Researcher: A tryptophan stands out on the sheet of our target, small ribosomal subunit protein bS6 from Acidobacteriota, in a site that extends across the strands to a helix. The binder is a helical minibinder of 66 residues.

The target sequence is: MALYELGLVLTPDLEDEAREAFIGELKQLLATQGATIVKEDVWGKRTLAYPIRHKREGYYLFWQFEAPGTAVAPLEYKLRLSDEVLRYLTLNLDRELRRARKLSAARAAQQAAKAAEQGTEAVPAPAAGEVGASPTEEA

The starting binder is: DNYEREIRRVAAEAFSDPDVAEAVAEFAIKRYEKARDLGLGLEMFKEYLRRNFEPYGRLARALLAQ

Co-folded model of the target and the binder:
């Protein structure tokens, strides 16, 4: 199970009923794959930053969903074959944020190594917390 | 360049912990570079981030706490 995000841009040429039917098909597909949508962010029709397939608008929808990794291929296959879809992008949010954390930690370790050469400030190395700040939010 | 600075500013507004803000910002910058393929401009992407930071902040804090 991982947290994914689908960014979906639908053609502006769909009537509301056809668009809702298509969205319902996608929700049903996700459910059959063991996925659960945890956030739906509907933006509606928006002007595109550049034309896509000669359209100047797109209907934007974002889902965050929890699913087994096996759910992504059937979802993307359906989207790729669908004329209703101008663009889509699926991201594994857990993997992307874990990758970013590793990069941030590598920079911190590099800076700590440089600080050790200039003189050592005491840093609580074994603790996951940070120096001097009260957390304002829960872990 | 300019979009990276603006995205870092949005992340810093949302998260007071600089390590959390940096982890979120690096993810968001990579996300924006892909979001341009969806036709999203920078101002719309910044609005998207403000609406959707909560899962990213929670994950970043959990990862940094280890």
């Amino acid at each position: 199970m991982a947290l994914y995000e689908l960014g979906l841009v639908l053609t502006p040429d769909l009537e509301d009923e056809a668009r809702e039917a298509f969205i319902g098909e996608l929700k049903q597909l996700l459910a059959t794959q063991g996925a659960t949508i945890v956030k739906e962010d509907v933006w509606g029709k928006r002007t595109l930053a550049y034309p896509i397939r000669h359209k100047r608008e797109g209907y934007y929808l974002f889902w965050q969903f929890e699913a087994p990794g096996t759910a992504v291929a059937p979802l993307e296959y359906k989207l790729r074959l669908s004329d209703e879809v101008l663009r889509y992008l699926t991201l594994n949010l857990d993997r992307e944020l874990r990758r970013a954390r590793k990069l941030s930690a590598a920079r911190a370790a590099q800076q700590a190594a440089k600080a050790a050469e200039q003189g050592t400030e005491a840093v609580p190395a074994p603790a996951a917390g940070e120096v001097g700040a009260s957390p304002t939010e829960e872990a | 360049d300019n979009y990276e600075r603006e995205i870092r500013r949005v992340a810093a507004e949302a998260f007071s912990d600089p390590d959390v803000a940096e982890a979120v910002a690096e993810f968001a910058i990579k996300r924006y570079e892909k979001a341009r393929d969806l036709g999203l401009g920078l101002e719309m992407f910044k609005e998207y981030l403000r609406r959707n930071f909560e899962p990213y902040g929670r994950l970043a804090r959990a990862l940094l706490a280890q």

Modeller: That is target Trp43. All the structures and binding outcomes we discuss are computed predictions, and none is a measurement.

Researcher: What does mutating binder Tyr48 to Ile do to the interaction?

Modeller: It is predicted to loosen it, so the start remains the incumbent, our best design so far. Tyr48 lies against target Glu5, Trp43 and Phe62 and hydrogen-bonds to Glu5. The mutant has no reliable pose, so I can only infer that a short, branched side chain fits this aromatic patch poorly.

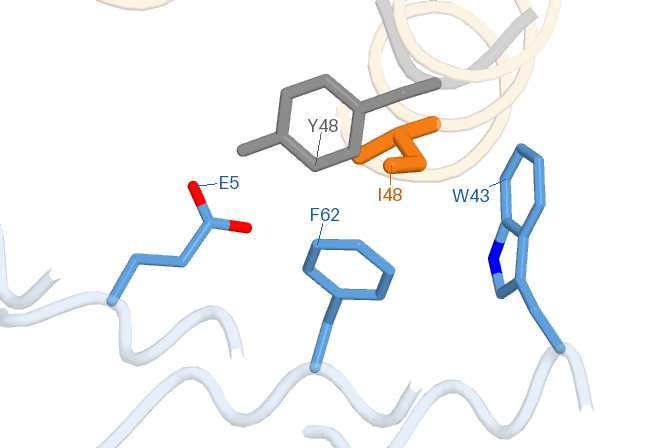
Tyr48 to Ile near target Glu5, Trp43 and Phe62, with the old side chain gray, the new one orange and target residues blue. The close-ups each come from a single predicted structure, whose polar contacts are dashed; the text follows the consensus of the predictions, so the two can differ.

Researcher: Does binding get worse or better with Phe27 to Tyr plus Leu63 to Val?

Modeller: Neither, in the prediction, and the incumbent stays. On the target helix, binder Tyr27 keeps Leu93 and Glu96 but loses Leu97, while binder Val63 keeps Leu97 and trades Arg98 for Arg101. Both seem conservative enough to keep that helix covered.

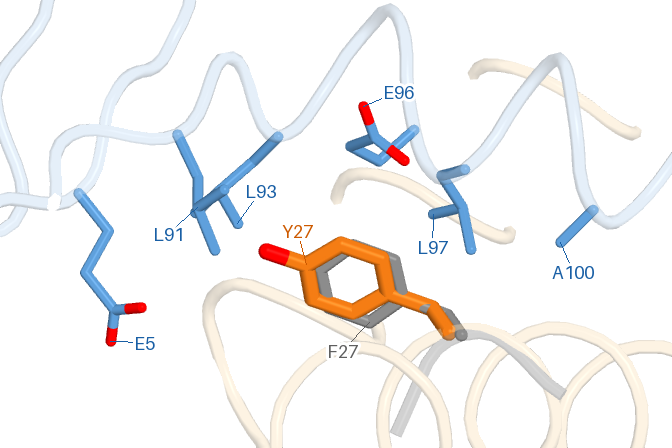
Phe27 to Tyr near target Leu93, Glu96 and Leu97.

Researcher: True or false: Phe27 to Lys with Glu47 to Asp would boost affinity.

Modeller: False; predicted affinity goes down, and both are dropped. Binder Phe27 normally covers target Leu93 and Leu97, and binder Glu47 rests on target Trp43. The mutant cannot be placed with confidence. A charge among leucines or a shorter reach toward the tryptophan could each be responsible.

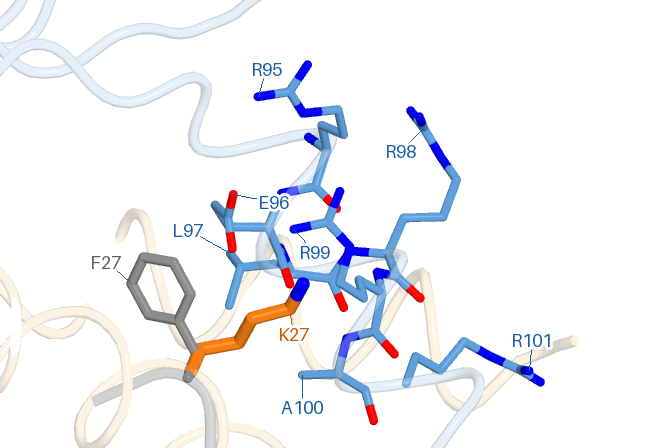
Phe27 to Lys, laid onto the earlier pose, near target Glu96, Leu97 and Ala100.

Researcher: Is Glu22 to Ser with Tyr48 to Phe likely to make the binder stickier?

Modeller: Yes, it is predicted to be stickier, and this mutant becomes the incumbent. Binder Phe48 still meets target Glu5, Trp43 and Phe62 without tyrosine's hydrogen bond, so the hydroxyl looks dispensable. Binder position 22 only grazes target Ser104 either way. The contacts do not explain the gain or show which mutation earns it.

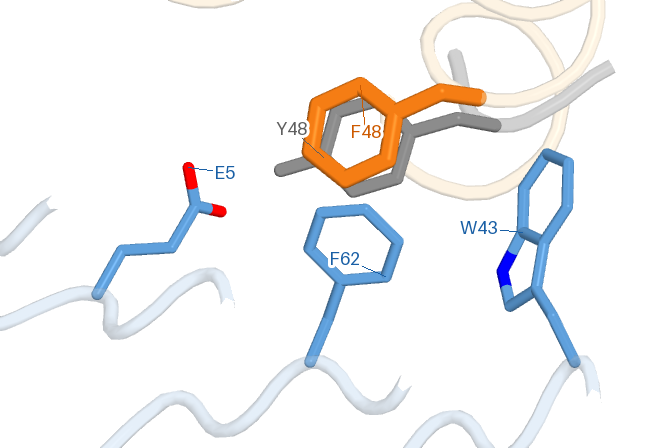
Tyr48 to Phe near target Glu5, Trp43 and Phe62.

Researcher: Pick the word for binding with Leu38 to Arg and Met44 to Ile: stronger or weaker?

Modeller: Far weaker, as modelled, with no dependable pose, so neither is kept. Binder Leu38 nestles against target Gly7, Val9, Arg87, Tyr88 and Leu89, and an arginine would bring positive charge into a largely nonpolar spot beside Arg87. But binder Met44 lies on target Trp43, Arg46 and Tyr60, and replacing it may also cost.

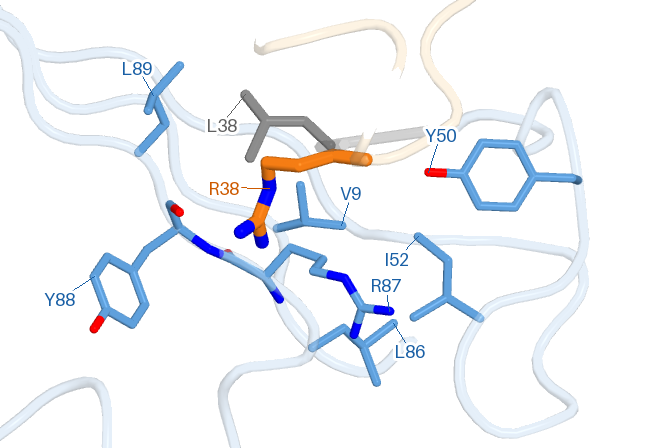
Leu38 to Arg, laid onto the earlier pose, near target Val9, Arg87 and Leu89.

Researcher: What do Lys34 to Phe and Asn52 to Met do together?

Modeller: They loosen the computed interaction, and the incumbent stands. Binder Phe34 adds target Gly7 and Leu89 to the lysine's contact with Leu91. Binder Met52 touches target Glu5, Phe62 and Gln64 but gives up asparagine's hydrogen bonds to Lys39 and Gln64. Binder Tyr56 also loses its bond to target Glu5, and binder Arg31 leaves target Leu91. The added packing apparently cannot repay those losses.

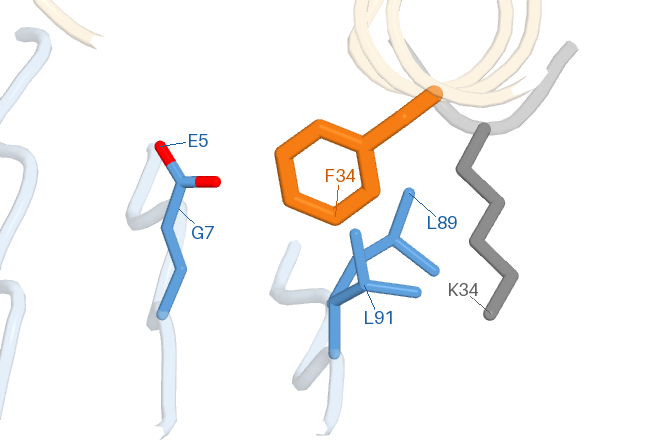
Lys34 to Phe, with the old binder laid onto the new pose, near target Gly7, Leu89 and Leu91.

Researcher: Is binding worse or better with Pro55 to Thr?

Modeller: Far better, by prediction, giving a new incumbent. Proline only brushes target Gln64, whereas threonine sits against it and forms a hydrogen bond. Removing a proline may also steady the binder's third helix by restoring a backbone hydrogen-bond donor.

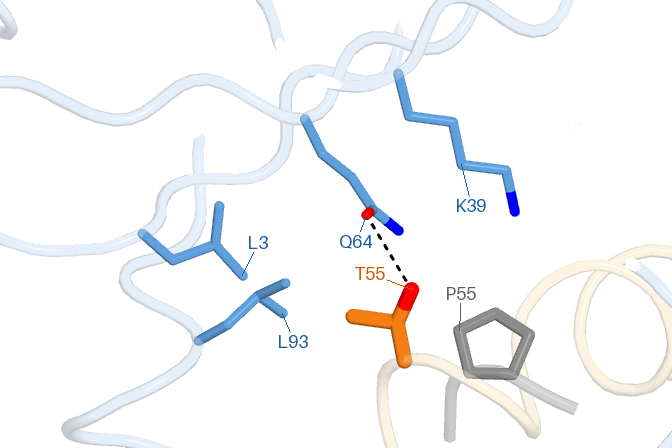
Pro55 to Thr near target Lys39 and Gln64.

Researcher: True or false: Ala14 to Met with Asn52 to Tyr would raise affinity.

Modeller: False; expected affinity falls sharply, and both are discarded. Binder position 14 has no lasting target contact in either form. Binder Tyr52 leans on target Lys39, Asp41 and Gln64, but asparagine's hydrogen bonds disappear again. That suggests a small polar residue suits this spot, though neither mutant isolates it.

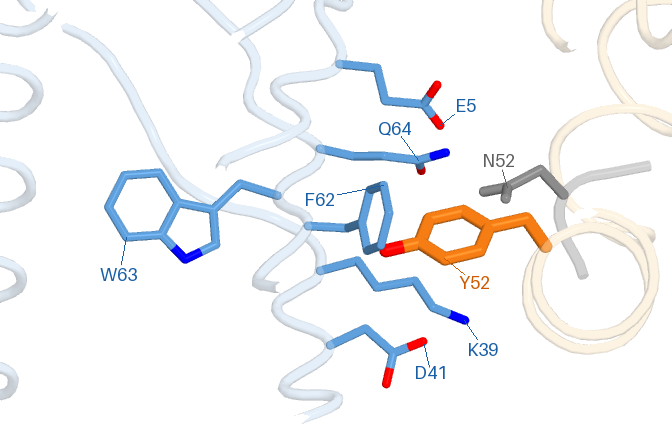
Asn52 to Tyr near target Lys39, Asp41 and Gln64.

Researcher: Would Phe27 to Trp make the binder stickier?

Modeller: No, it is modelled as less sticky, so Phe27 stays. Both rings touch target Leu93, Glu96 and Leu97, leaving the loss unexplained by contacts. The larger ring may simply fit less comfortably.

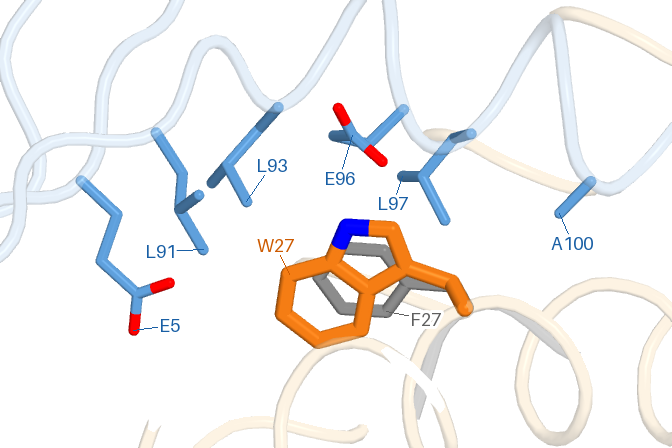
Phe27 to Trp near target Leu93, Glu96 and Leu97.

Researcher: Stronger or weaker with Phe48 to Met?

Modeller: Neither; predicted binding is about equal, and Phe48 is retained. Methionine loses target Glu5 but still reaches Trp43 and Phe62. A ring therefore seems optional, with a flexible nonpolar chain adapting where isoleucine apparently cannot.

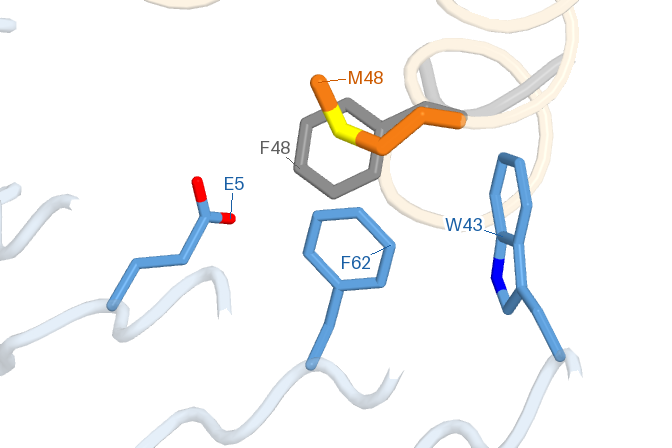
Phe48 to Met near target Glu5, Trp43 and Phe62.

Researcher: What happens to the interaction with Phe27 to Met and Phe53 to Ile?

Modeller: It loosens greatly in the prediction, so neither carries forward. Binder Met27 keeps target Leu97 but loses Leu93 and Glu96. Binder position 53 has no consistent target contact before or after, yet changing it could disturb the binder's own packing, so the blame may be shared.

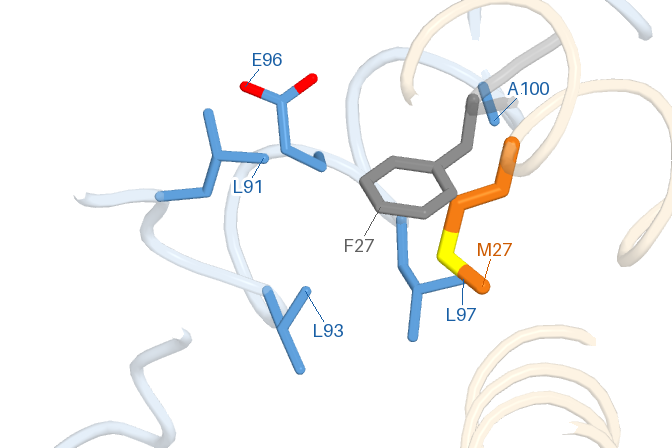
Phe27 to Met near target Leu93, Glu96 and Leu97.

Researcher: Can you tell me whether binding to the target gets worse or better with the Ser16 to Ala mutant?

Modeller: Neither is expected, and the incumbent remains. This binder loop position makes no persistent contact with the target as serine or alanine, which fits the lack of effect.

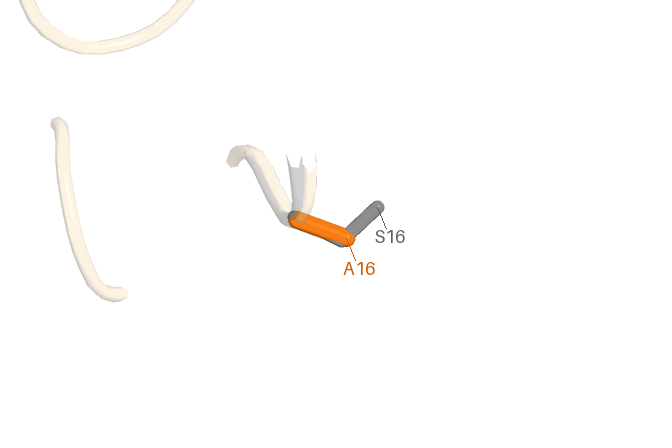
Ser16 to Ala, with the old binder laid onto the new pose and no target residue close enough to draw.

Researcher: True or false: Leu38 to Met would increase affinity.

Modeller: True, computed affinity goes up, and Met38 joins the incumbent. It keeps target Gly7, Val9, Arg87 and Leu89, exchanges Tyr88 for Leu8, and preserves the backbone hydrogen bond to Tyr60. Binder Lys34 also gains target Leu89. An unbranched chain may settle more easily against these strands.

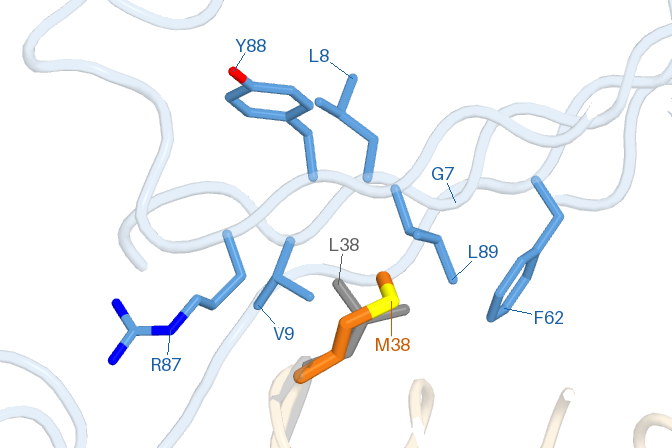
Leu38 to Met near target Gly7, Leu8, Val9, Arg87 and Leu89.

Researcher: Is Met38 to Gln likely to be stickier?

Modeller: No, it is predicted to be about the same, so Met38 stays. Glutamine gives up packing against target Gly7, Leu8 and Val9, but hydrogen-bonds to the Gly7 backbone and still touches Arg87 and Leu89. Its shape resembles methionine's, and the new bond plausibly offsets the lost packing.

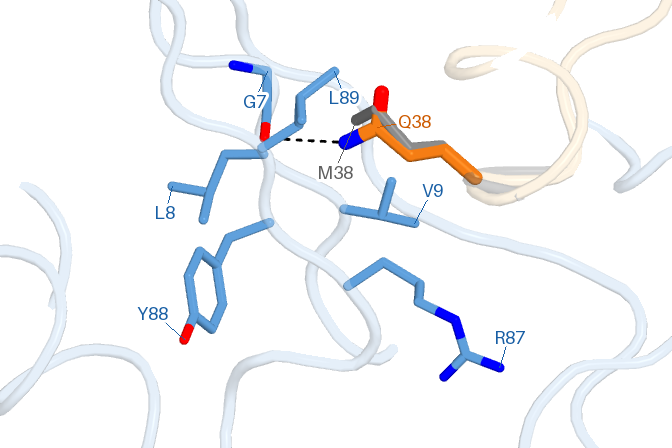
Met38 to Gln near target Gly7, Arg87 and Leu89.

Researcher: Stronger or weaker with Leu63 to Val alone?

Modeller: About equal, as modelled, and Leu63 is kept. Valine retains target Leu97 and Arg98 and adds Arg101, while binder Ala23 loses its contact with that same arginine. It looks like an even exchange.

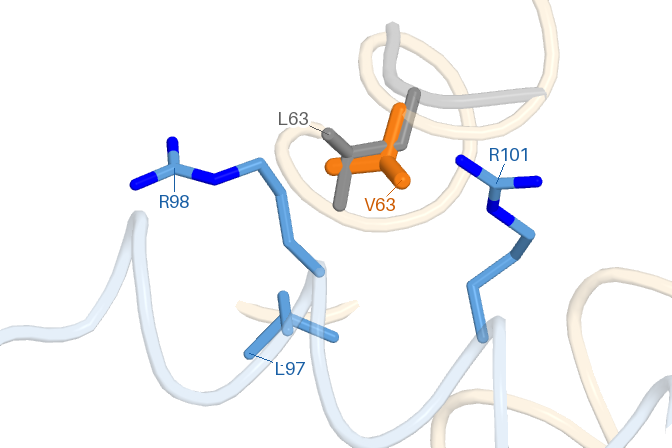
Leu63 to Val near target Leu97, Arg98 and Arg101.

Researcher: Say what Glu26 to Asp with Met38 to Val does to the interaction.

Modeller: It is expected to loosen it greatly, and the incumbent holds. Binder Val38 no longer reaches target Gly7, Leu8, Val9 or Leu89. Binder Asp26 gains a hydrogen bond to target Ser104 but loses Leu103 and the salt bridge to Arg107. The backbone bond from binder Asp37 to target Arg87 goes too. Both side chains are shorter, and either may fall short of its partners.

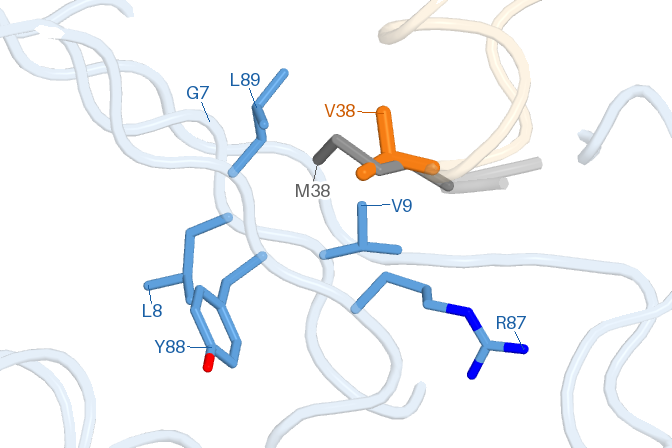
Met38 to Val near target Gly7, Val9, Arg87 and Tyr88.

Researcher: Does binding get worse or better with Ala23 to Val and Leu40 to Met?

Modeller: Better, by prediction, and this mutant takes over as incumbent. Binder Val23 touches target Ala100 as well as Arg101, and binder Met40 reaches target Phe62 as well as Tyr60. Binder Met44 gains target Tyr60, and binder Leu63 gains a backbone hydrogen bond to target Arg101. Against that, binder Leu64 leaves that arginine, and binder Glu26 loses its salt bridge to target Arg107. Broader packing may explain the gain, but neither mutation can be credited alone.

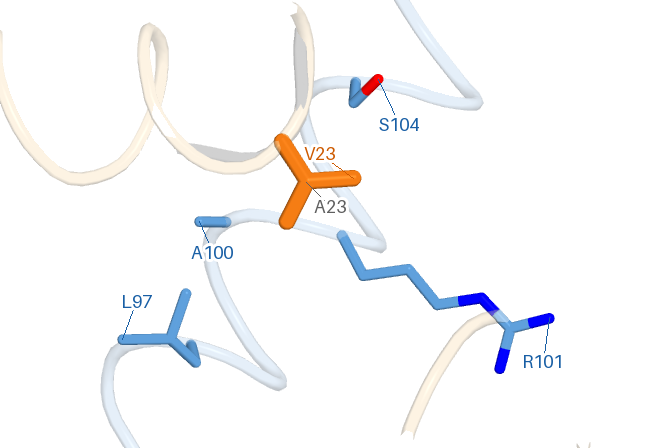
Ala23 to Val near target Ala100 and Arg101.

Researcher: True or false: Ser22 to Asp would boost affinity.

Modeller: False; predicted affinity stays level, and Ser22 remains. In the incumbent it hydrogen-bonds to target Ser104, which aspartate scarcely reaches, so that bond seems to contribute little.

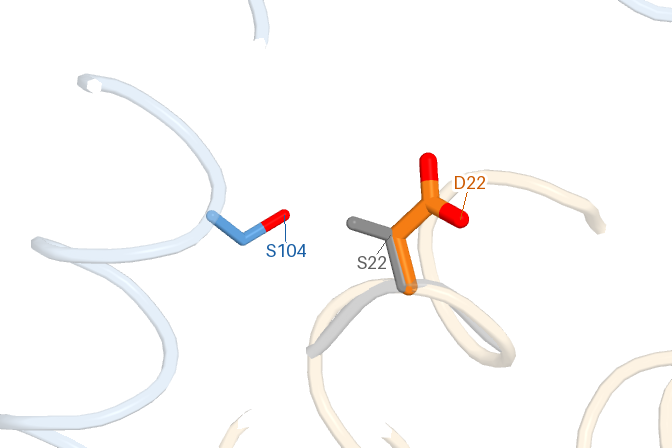
Ser22 to Asp near target Ser104.

Researcher: Would Arg8 to Val with Met38 to Glu make the binder stickier?

Modeller: No, computed binding is about unchanged, and neither is adopted. Binder Glu38 keeps the backbone bond to target Tyr60 but packs only against Leu89, and binder Leu63 loses its bond to target Arg101. Meanwhile, binder Val8 removes a positive charge beside target Arg107, whose salt bridge with binder Glu26 returns. Relief from repulsion may be masking a packing loss.

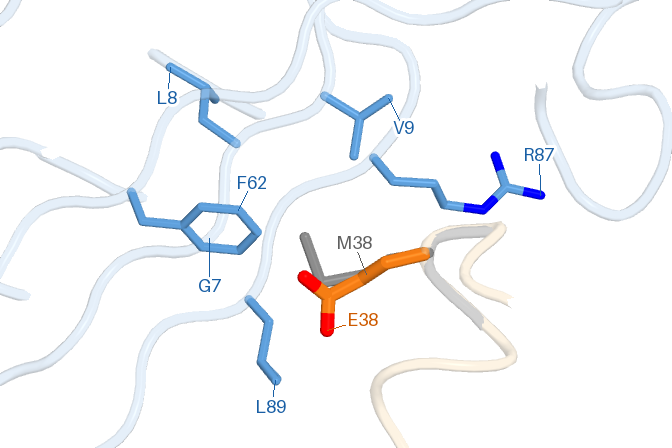
Met38 to Glu near target Val9, Arg87 and Leu89.

Researcher: Which design ranks best overall?

Modeller: The incumbent carrying Glu22 to Ser, Ala23 to Val, Leu38 to Met, Leu40 to Met, Tyr48 to Phe and Pro55 to Thr. It is predicted to bind far better than the start, with a confidently modelled interface.

Its sequence is: DNYEREIRRVAAEAFSDPDVASVVAEFAIKRYEKARDMGMGLEMFKEFLRRNFETYGRLARALLAQ

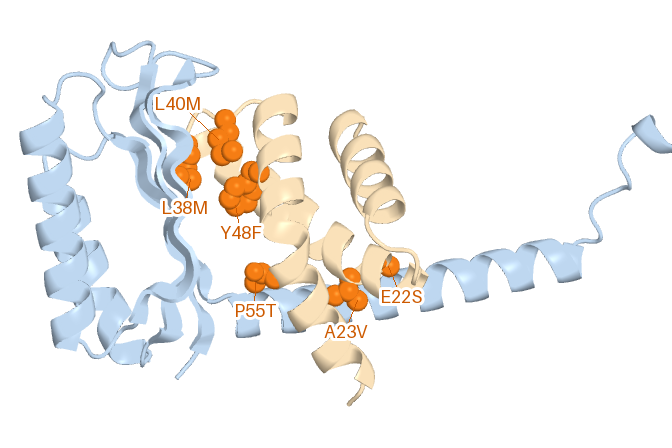
The whole final complex, with the target pale blue, the binder pale orange and side chains that differ from the start as orange spheres.

Researcher: What does this target want from a binder?

Modeller: Across the sheet, the predictions favor side chains with enough reach to cover the strands. Binder position 38 suits Met or Gln against target Gly7, Arg87 and Leu89. Binder position 48 suits Phe or Met against target Trp43 and Phe62, with binder Met40 and Met44 extending the cover to target Tyr60. Backbone hydrogen bonds from binder residues 36 to 39 hold target Ala49, Tyr50, Tyr60 and Arg87.

Near target Lys39 and Gln64, the predictions favor small hydrogen-bonding residues: binder Thr55 most clearly, and probably Asn52. Along the target helix, they favor a Phe-sized ring at binder position 27, supported by nonpolar residues at 23, 59 and 63.

They argue against Pro55, Ile48 and Trp27 in the binder. Arg or Val at 38, Lys or Met at 27, and Met or Tyr at 52 also look best avoided, though that evidence comes only from paired mutations.